# An antibody Fv against ferrous iron transport protein A

The starting design is an antibody Fv modelled against ferrous iron transport protein A from Ruminococcus, with both chains touching the target.

Target: MPSEKPVRPLHTLAYGETAVITSMYLHGAIRQRLQDLGWITGTAVRCLHTAGGGDPTAYAVRGGVVALRKCDAKMILVQ

Starting design: VH: EVQLVESGGGLVKPGGSLRLSCAASGFTFSNSVMHWVRQTPEKRLEWVATIVSGGTVKYFPDSVKGRFTISRDNAKNSLYLQMNSLRAEDTAVYYCARERYIYRSSTQLNALVWGQGTTVTVSS VL: DIVMTQTPLSLSVTPGQPASISCKSSQRDLKYKENVYPNWYLQKPGQSPQLLIYYTSNRESGVPDRFSGSGSGTDFTLKISRVEAEDVGVYYCMQLDYPPFTFGGGTKVEIK

Co-folded model of the target and the binder:
Amino acid sequence: MPSEKPVRPLHTLAYGETAVITSMYLHGAIRQRLQDLGWITGTAVRCLHTAGGGDPTAYAVRGGVVALRKCDAKMILVQ
Amino acid sequence: EVQLVESGGGLVKPGGSLRLSCAASGFTFSNSVMHWVRQTPEKRLEWVATIVSGGTVKYFPDSVKGRFTISRDNAKNSLYLQMNSLRAEDTAVYYCARERYIYRSSTQLNALVWGQGTTVTVSS
Amino acid sequence: DIVMTQTPLSLSVTPGQPASISCKSSQRDLKYKENVYPNWYLQKPGQSPQLLIYYTSNRESGVPDRFSGSGSGTDFTLKISRVEAEDVGVYYCMQLDYPPFTFGGGTKVEIK
Repeated sequence: MPSEKPVRPLHTLAYGETAVITSMYLHGAIRQRLQDLGWITGTAVRCLHTAGGGDPTAYAVRGGVVALRKCDAKMILVQ
Repeated sequence: EVQLVESGGGLVKPGGSLRLSCAASGFTFSNSVMHWVRQTPEKRLEWVATIVSGGTVKYFPDSVKGRFTISRDNAKNSLYLQMNSLRAEDTAVYYCARERYIYRSSTQLNALVWGQGTTVTVSS
Repeated sequence: DIVMTQTPLSLSVTPGQPASISCKSSQRDLKYKENVYPNWYLQKPGQSPQLLIYYTSNRESGVPDRFSGSGSGTDFTLKISRVEAEDVGVYYCMQLDYPPFTFGGGTKVEIK
């Protein structure tokens, strides 16, 4: 049940964890690019890898991979 | 039945502080994004604060940033709003609001479910 | 900030007649289109707001089918096909898409 999972920022996903996008609070160019790549509400996202310094982190949606810094990833909520 | 019951409102002088509480029941509080929304005497609705389910990220509009703090206690199903440096324009009914997720056609959709409200009056 | 502009500010309606409320969103950035998917709330006298319509056009469970929402992009409408006495109150549109989250100024619906 969707309501039985915590809604939390994308950057809190662990390596290999998958969640569903519930909200995207980004705006401007980065929001448009993510939406063009299929980052929309209801779409699954998977955490792939975090760089050695803890930032950025790679995420997969629909077979595409995007690296996001924590400042951007925290603006995307997943469940 | 979802219930959100706010408390802690009252009369306070400008520059003062007040702490609001919201008791939640009827849903899994620890999984929910929670908000505070206020209604001014002119009946204008204004978003005031948001806190994610784990409490790790908080969002505020510029009008209250630095003066208001939002927190939650998931073990007690409780949400809090600490209001400092209060101004006359903070006078409002303050609502606790749950973000409800509606699953439809493979899409999660978000809407607010509102509590009862608690009145804050900031006046000399 | 995305400004939600509601019109009219008030309506006085004979029971059984239709009512229509407009909500328009501003563009924060002229270069990037910012579509919203508003929710609609009714605040009856002495009560807290209650959800009527979510994501532009979806009726909340228990809401009568005389309420309908429509629109896209930046222009949205709430319609009441036949206003009843229990529909009196203030109607608000709200965007929960882009922080800061913002509400329309409200439309007061009265029976005359």

Binder residues are labelled heavy or light, and unlabelled residues belong to the target. Numbering runs sequentially along each chain and follows no antibody scheme.

Heavy N31, V33 and S53 lie along the target's N-terminal loop, around V7. Heavy V52 and V57 cover P9, while heavy CDR3 reaches P2, T22 and Q79. Heavy Y59, light P99 and light F101 gather around Y25, and light Y32 and Y98 meet the stretch from H27 to Q32.

All structures and binding effects here are computed, not measured. Each variant is compared with the template, meaning the best design so far.

## Heavy CDR2 and the other contact loops

Is the interaction with the target likely to be reinforced by heavy T56→D? No, it is likely left as is. Threonine only grazes P9, and aspartate grazes P9 and T12, so this position seems peripheral enough to accept a charge. The template is unchanged.

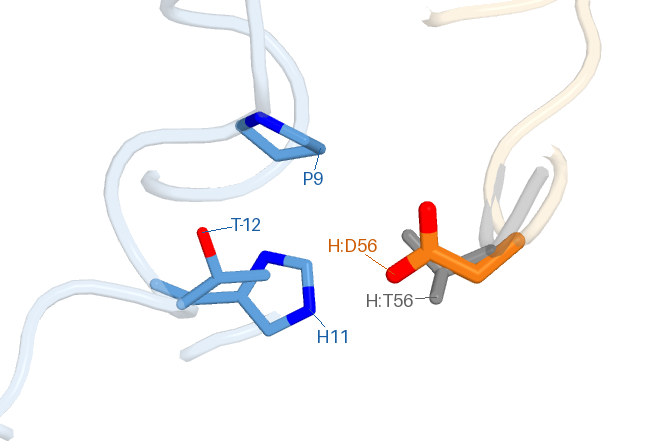
Heavy T56→D near P9, H11 and T12, with the old side chain gray, the new one orange and target residues blue. In every panel, a dashed line is a polar contact in that particular model; the text goes by what most predictions agree on, which may be fewer bonds.

Does heavy S53→R with heavy Y103→W help or hurt? It hurts predicted binding greatly, and neither substitution is kept. In the template, heavy S53 sits against P6 and hydrogen-bonds to the V7 backbone, while heavy Y103 rests on P2. The variant cannot be placed reliably. Arginine may be too large for the serine's site, but the two effects are not separated.

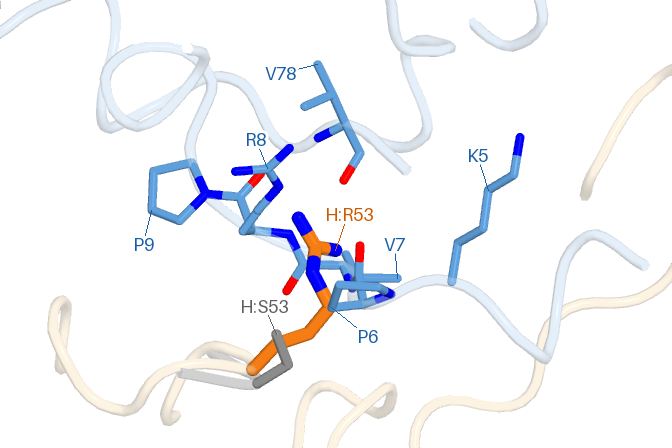
Heavy S53→R, overlaid on the template's pose, with K5 through P9 and V78.

Were the binder to carry heavy S106→Q and light R28→M, how would it fare? Likely on par with the template, which stays. Either residue at heavy 106 just brushes G42. Light M28 lies more closely against H27 than the arginine did, with no evident net benefit.

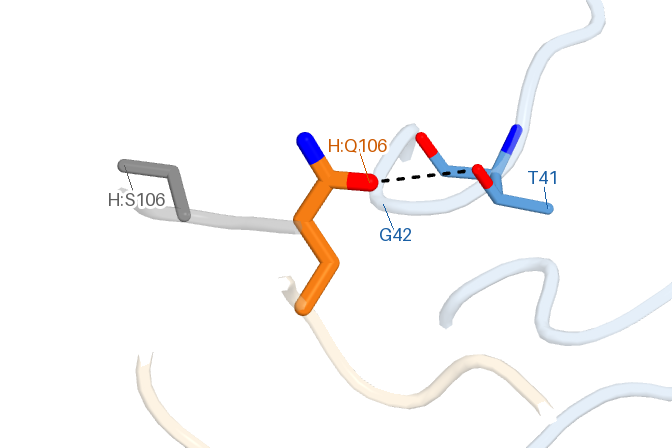
Heavy S106→Q near T41 and G42, with the old binder laid onto the new pose.

Consider heavy V52→T with light F101→Y. Does the pair raise, lower or preserve binding? It lowers predicted binding sharply and is dropped. Heavy V52 contacts P9 and L77, and light F101 contacts Y25. Each substitution puts a hydroxyl into a hydrophobic contact, which may be costly, but the variant has no dependable pose to show whether one or both are responsible.

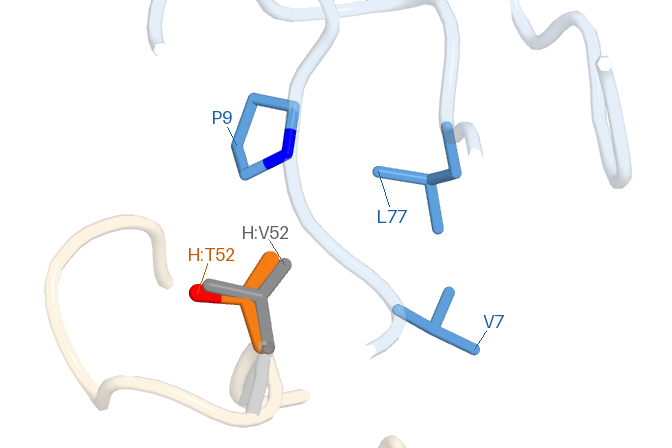
Heavy V52→T, overlaid on the template's pose, with V7, P9 and L77.

## The base of heavy CDR3 and the heavy CDR2 turn

If heavy E99→H and heavy N110→S were adopted, would they be worth keeping? Yes, predicted binding improves, and both enter the template. Heavy 99 goes from skimming S23 and Y25 to skimming only Y25. Heavy 110 gives up its hydrogen bond to the T22 backbone and keeps no steady contact, while heavy Y101 gains a hydrogen bond to S23. The pair may help indirectly, by letting the loop settle differently.

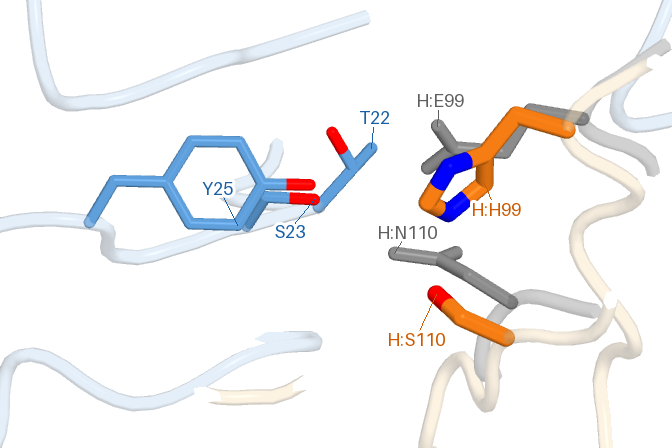
Heavy E99→H and heavy N110→S with T22, S23 and Y25.

Is the interaction likely to be reinforced by heavy V57→M? No, it is likely undermined, so valine stays. Methionine retains P9 and reaches K74. The light chain gains hydrogen bonds to A29 and R31, though light Y98 leaves H27. These contacts do not readily explain the decline.

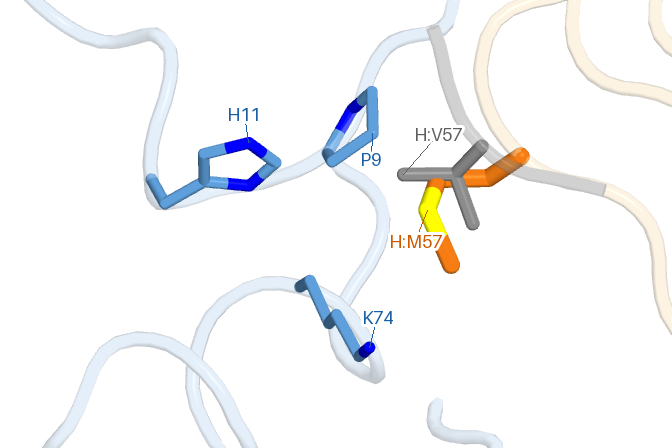
Heavy V57→M with P9, H11 and K74.

Does heavy S53→L with heavy S106→N help or hurt? It is predicted to hurt badly, and the template stands. Leucine touches V7 but loses the serine's hydrogen bonds and P6 contact, while heavy 106 loses its faint touch on G42. The binder shifts, and heavy N31 lets go of E4, K5 and P6. Crowding at heavy 53 would fit both this and the arginine variant, although neither isolates it.

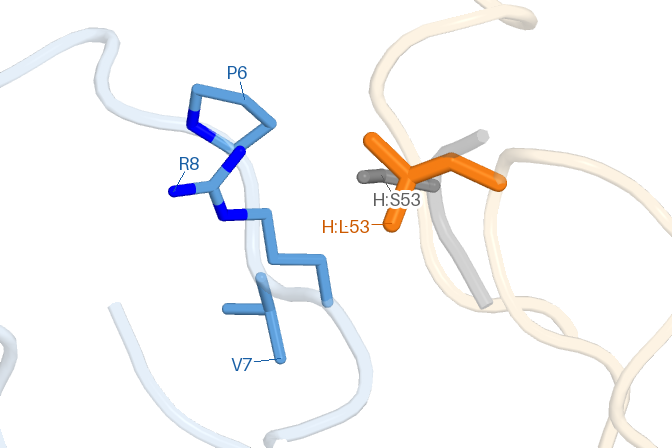
Heavy S53→L with P6, V7 and R8.

## The light chain along Y25 to Q32

Were the binder to carry light Y32→S and light E34→D, how would it fare? Likely worse than the template, so both are left out. The tyrosine ring lies across G28, A29 and Q32, whereas serine makes no lasting contact. Light 34 trades a hydrogen bond to H27 for a salt bridge with R31. That new charge pair apparently cannot offset the losses.

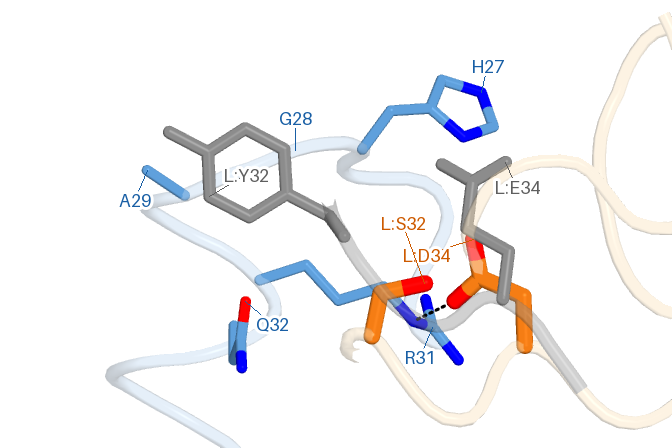
Light Y32→S and light E34→D with H27, G28, A29, R31 and Q32.

Consider light F101→W. Does it raise, lower or preserve binding? It greatly lowers predicted binding, and phenylalanine is retained. Both rings contact Y25, and light Y98 loses H27, a small change for so large a drop. Together with the earlier tyrosine variant, this suggests little room for anything bigger than phenylalanine.

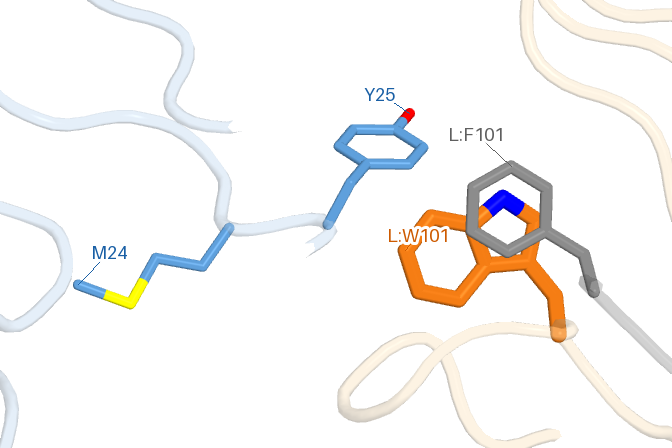
Light F101→W with M24 and Y25.

If light E34→A were adopted, would it be worth keeping? No, predicted binding declines steeply. The hydrogen bond to H27 disappears, and alanine merely grazes I40 in a shifted pose. New contacts form, including a salt bridge from heavy R98 to E4, but heavy N31 loses K5 and its bond to V7, and heavy S53 loses P6. Glutamate may help orient the whole Fv.

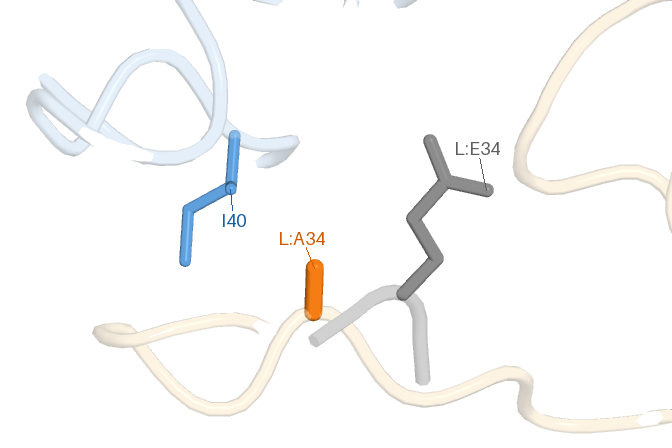
Light E34→A near I40, with the old binder laid onto the new pose.

## The heavy chain around V7

Is the interaction likely to be reinforced by heavy N31→W with heavy S53→R? No, it is likely severely undermined, and the pair is discarded. Both original residues lie against P6 and pair their backbones with V7. The variant yields no trustworthy pose. Bulky side chains plausibly block this close approach, though the tryptophan's own effect is unknown.

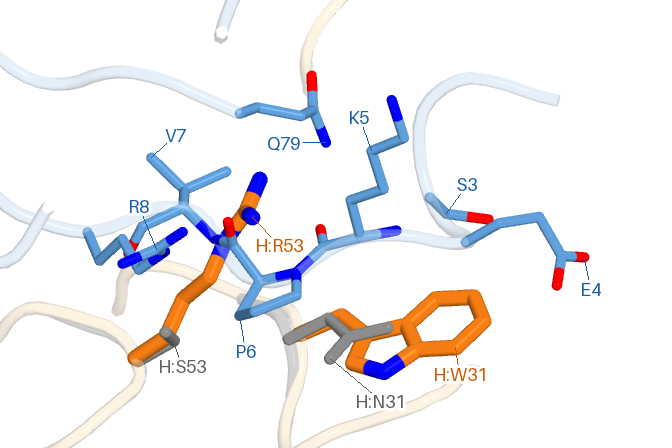
Heavy N31→W and heavy S53→R, overlaid on the template's pose, with S3 through R8 and Q79.

Does heavy Y101→T help or hurt? It hurts modelled binding greatly, so tyrosine remains. Heavy Y101 spans V7 and T22 and hydrogen-bonds to S23, linking the target's N-terminal loop to a strand. Threonine is probably too short to do this, although its pose is uncertain.

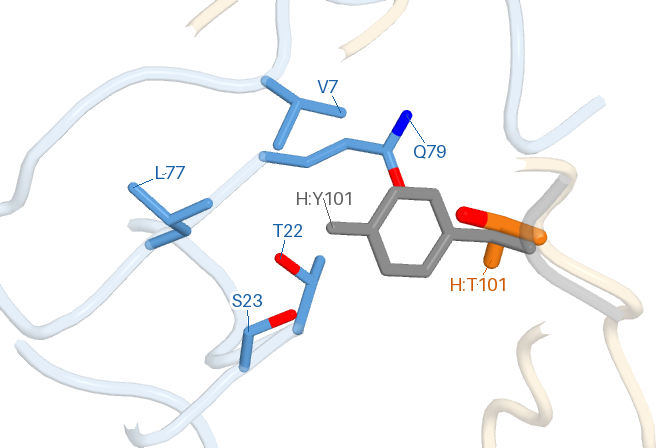
Heavy Y101→T, overlaid on the template's pose, with V7, T22, S23, L77 and Q79.

## Heavy CDR3 beside T41

Were the binder to carry heavy T107→G, how would it fare? Likely better than the template, which now takes the glycine. Threonine lightly touches T41, and glycine lightly touches T41 and G42. So small a difference explains little, but glycine's backbone freedom may ease the loop's fit.

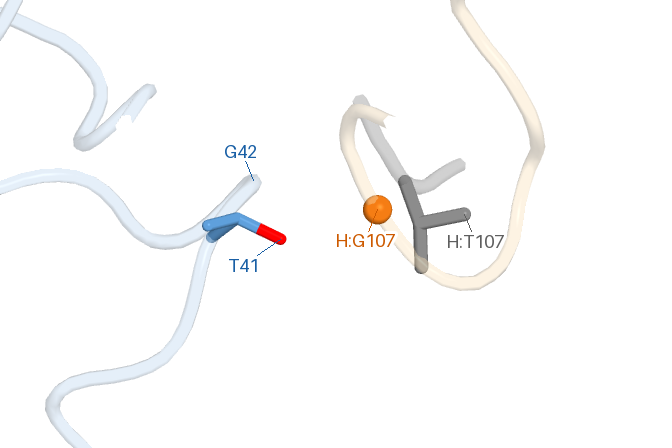
Heavy T107→G with T41 and G42.

Consider heavy T56→D with heavy Q108→V. Does the pair raise, lower or preserve binding? It raises predicted binding, and both are carried forward. Valine keeps the backbone hydrogen bond to T41 and adds packing against T22, T41 and G42, while heavy D56 only skims P9, H11 and T12. The light chain also rearranges: light D97 bonds to R31, light Y98 switches its bond from R31 to Q35, and light E34 releases H27. Since heavy T56→D alone was neutral earlier, valine is the likelier contributor, but it is not tested by itself.

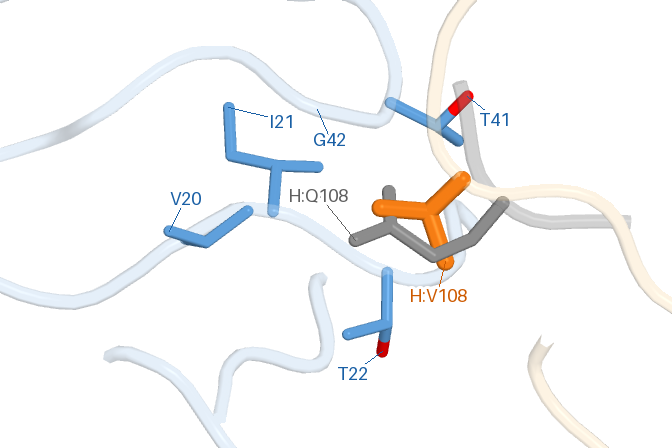
Heavy Q108→V with V20, I21, T22, T41 and G42.

## Around Y25 and R31

If heavy Y59→F and light P99→L were adopted, would they be worth keeping? Yes, binding is expected to improve, and both join the template. Phenylalanine keeps Y25 and M75 but loses the hydrogen bond to the K74 backbone. Leucine keeps Y25 but gives up the proline's packing and backbone bond with H27. Nonpolar surroundings for Y25 may matter more than those bonds, though neither substitution can be credited alone.

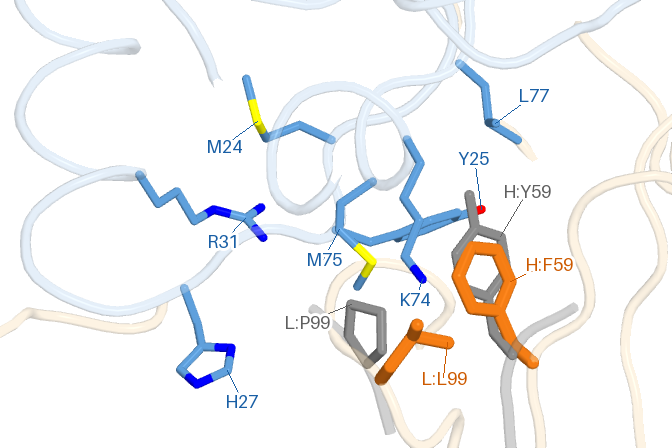
Heavy Y59→F and light P99→L with Y25, H27, K74, M75 and nearby target residues.

Is the interaction likely to be reinforced by light R28→E with light Y98→P? No, it is likely undermined, and neither is kept. Light 28 loses its slight contact with H27. Proline retains the tyrosine's contact with R31 and adds H27, and light E34 gains a salt bridge to R31. The contacts leave the decline unexplained; the charge reversal or proline's rigid backbone could contribute.

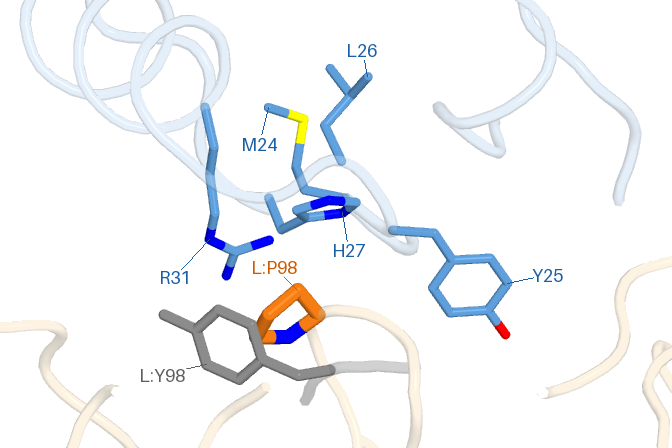
Light Y98→P with M24 through H27 and R31.

## The interface as a whole

The best design carries heavy T56→D, Y59→F, E99→H, T107→G, Q108→V and N110→S, plus light P99→L. It is predicted to bind far better than the start, and its interface is modelled with confidence.

Final design: VH: EVQLVESGGGLVKPGGSLRLSCAASGFTFSNSVMHWVRQTPEKRLEWVATIVSGGDVKFFPDSVKGRFTISRDNAKNSLYLQMNSLRAEDTAVYYCARHRYIYRSSGVLSALVWGQGTTVTVSS VL: DIVMTQTPLSLSVTPGQPASISCKSSQRDLKYKENVYPNWYLQKPGQSPQLLIYYTSNRESGVPDRFSGSGSGTDFTLKISRVEAEDVGVYYCMQLDYLPFTFGGGTKVEIK

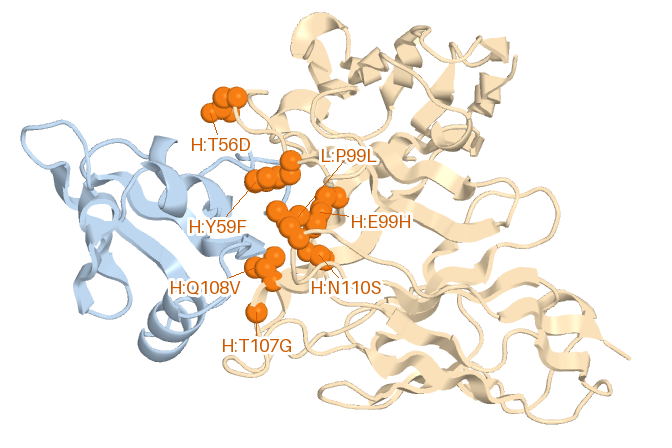
The final complex, with the target pale blue, the binder pale orange and side chains that differ from the start as orange spheres.

Along the target's N-terminal loop, the predictions favor compact residues at heavy 31 and 53, whose backbones pair with V7, and valines at heavy 52 and 57 over P9. In heavy CDR3 they favor tyrosine at heavy 101 to span V7, T22 and S23, with glycine at heavy 107 and a small hydrophobic residue at heavy 108 beside T41. Y25 appears best served by nonpolar partners: heavy F59, light L99 and light F101. Near the helix around R31, the favored designs retain light Y32, E34 and Y98.

The predictions argue against bulk at heavy 53, methionine at heavy 57, larger rings at light 101, and shortening heavy Y101 or light E34. On evidence from paired substitutions, they also discourage a polar heavy 52 or a small light 32. Extra contacts alone are a poor guide, since several variants gain them and are still predicted to bind less well.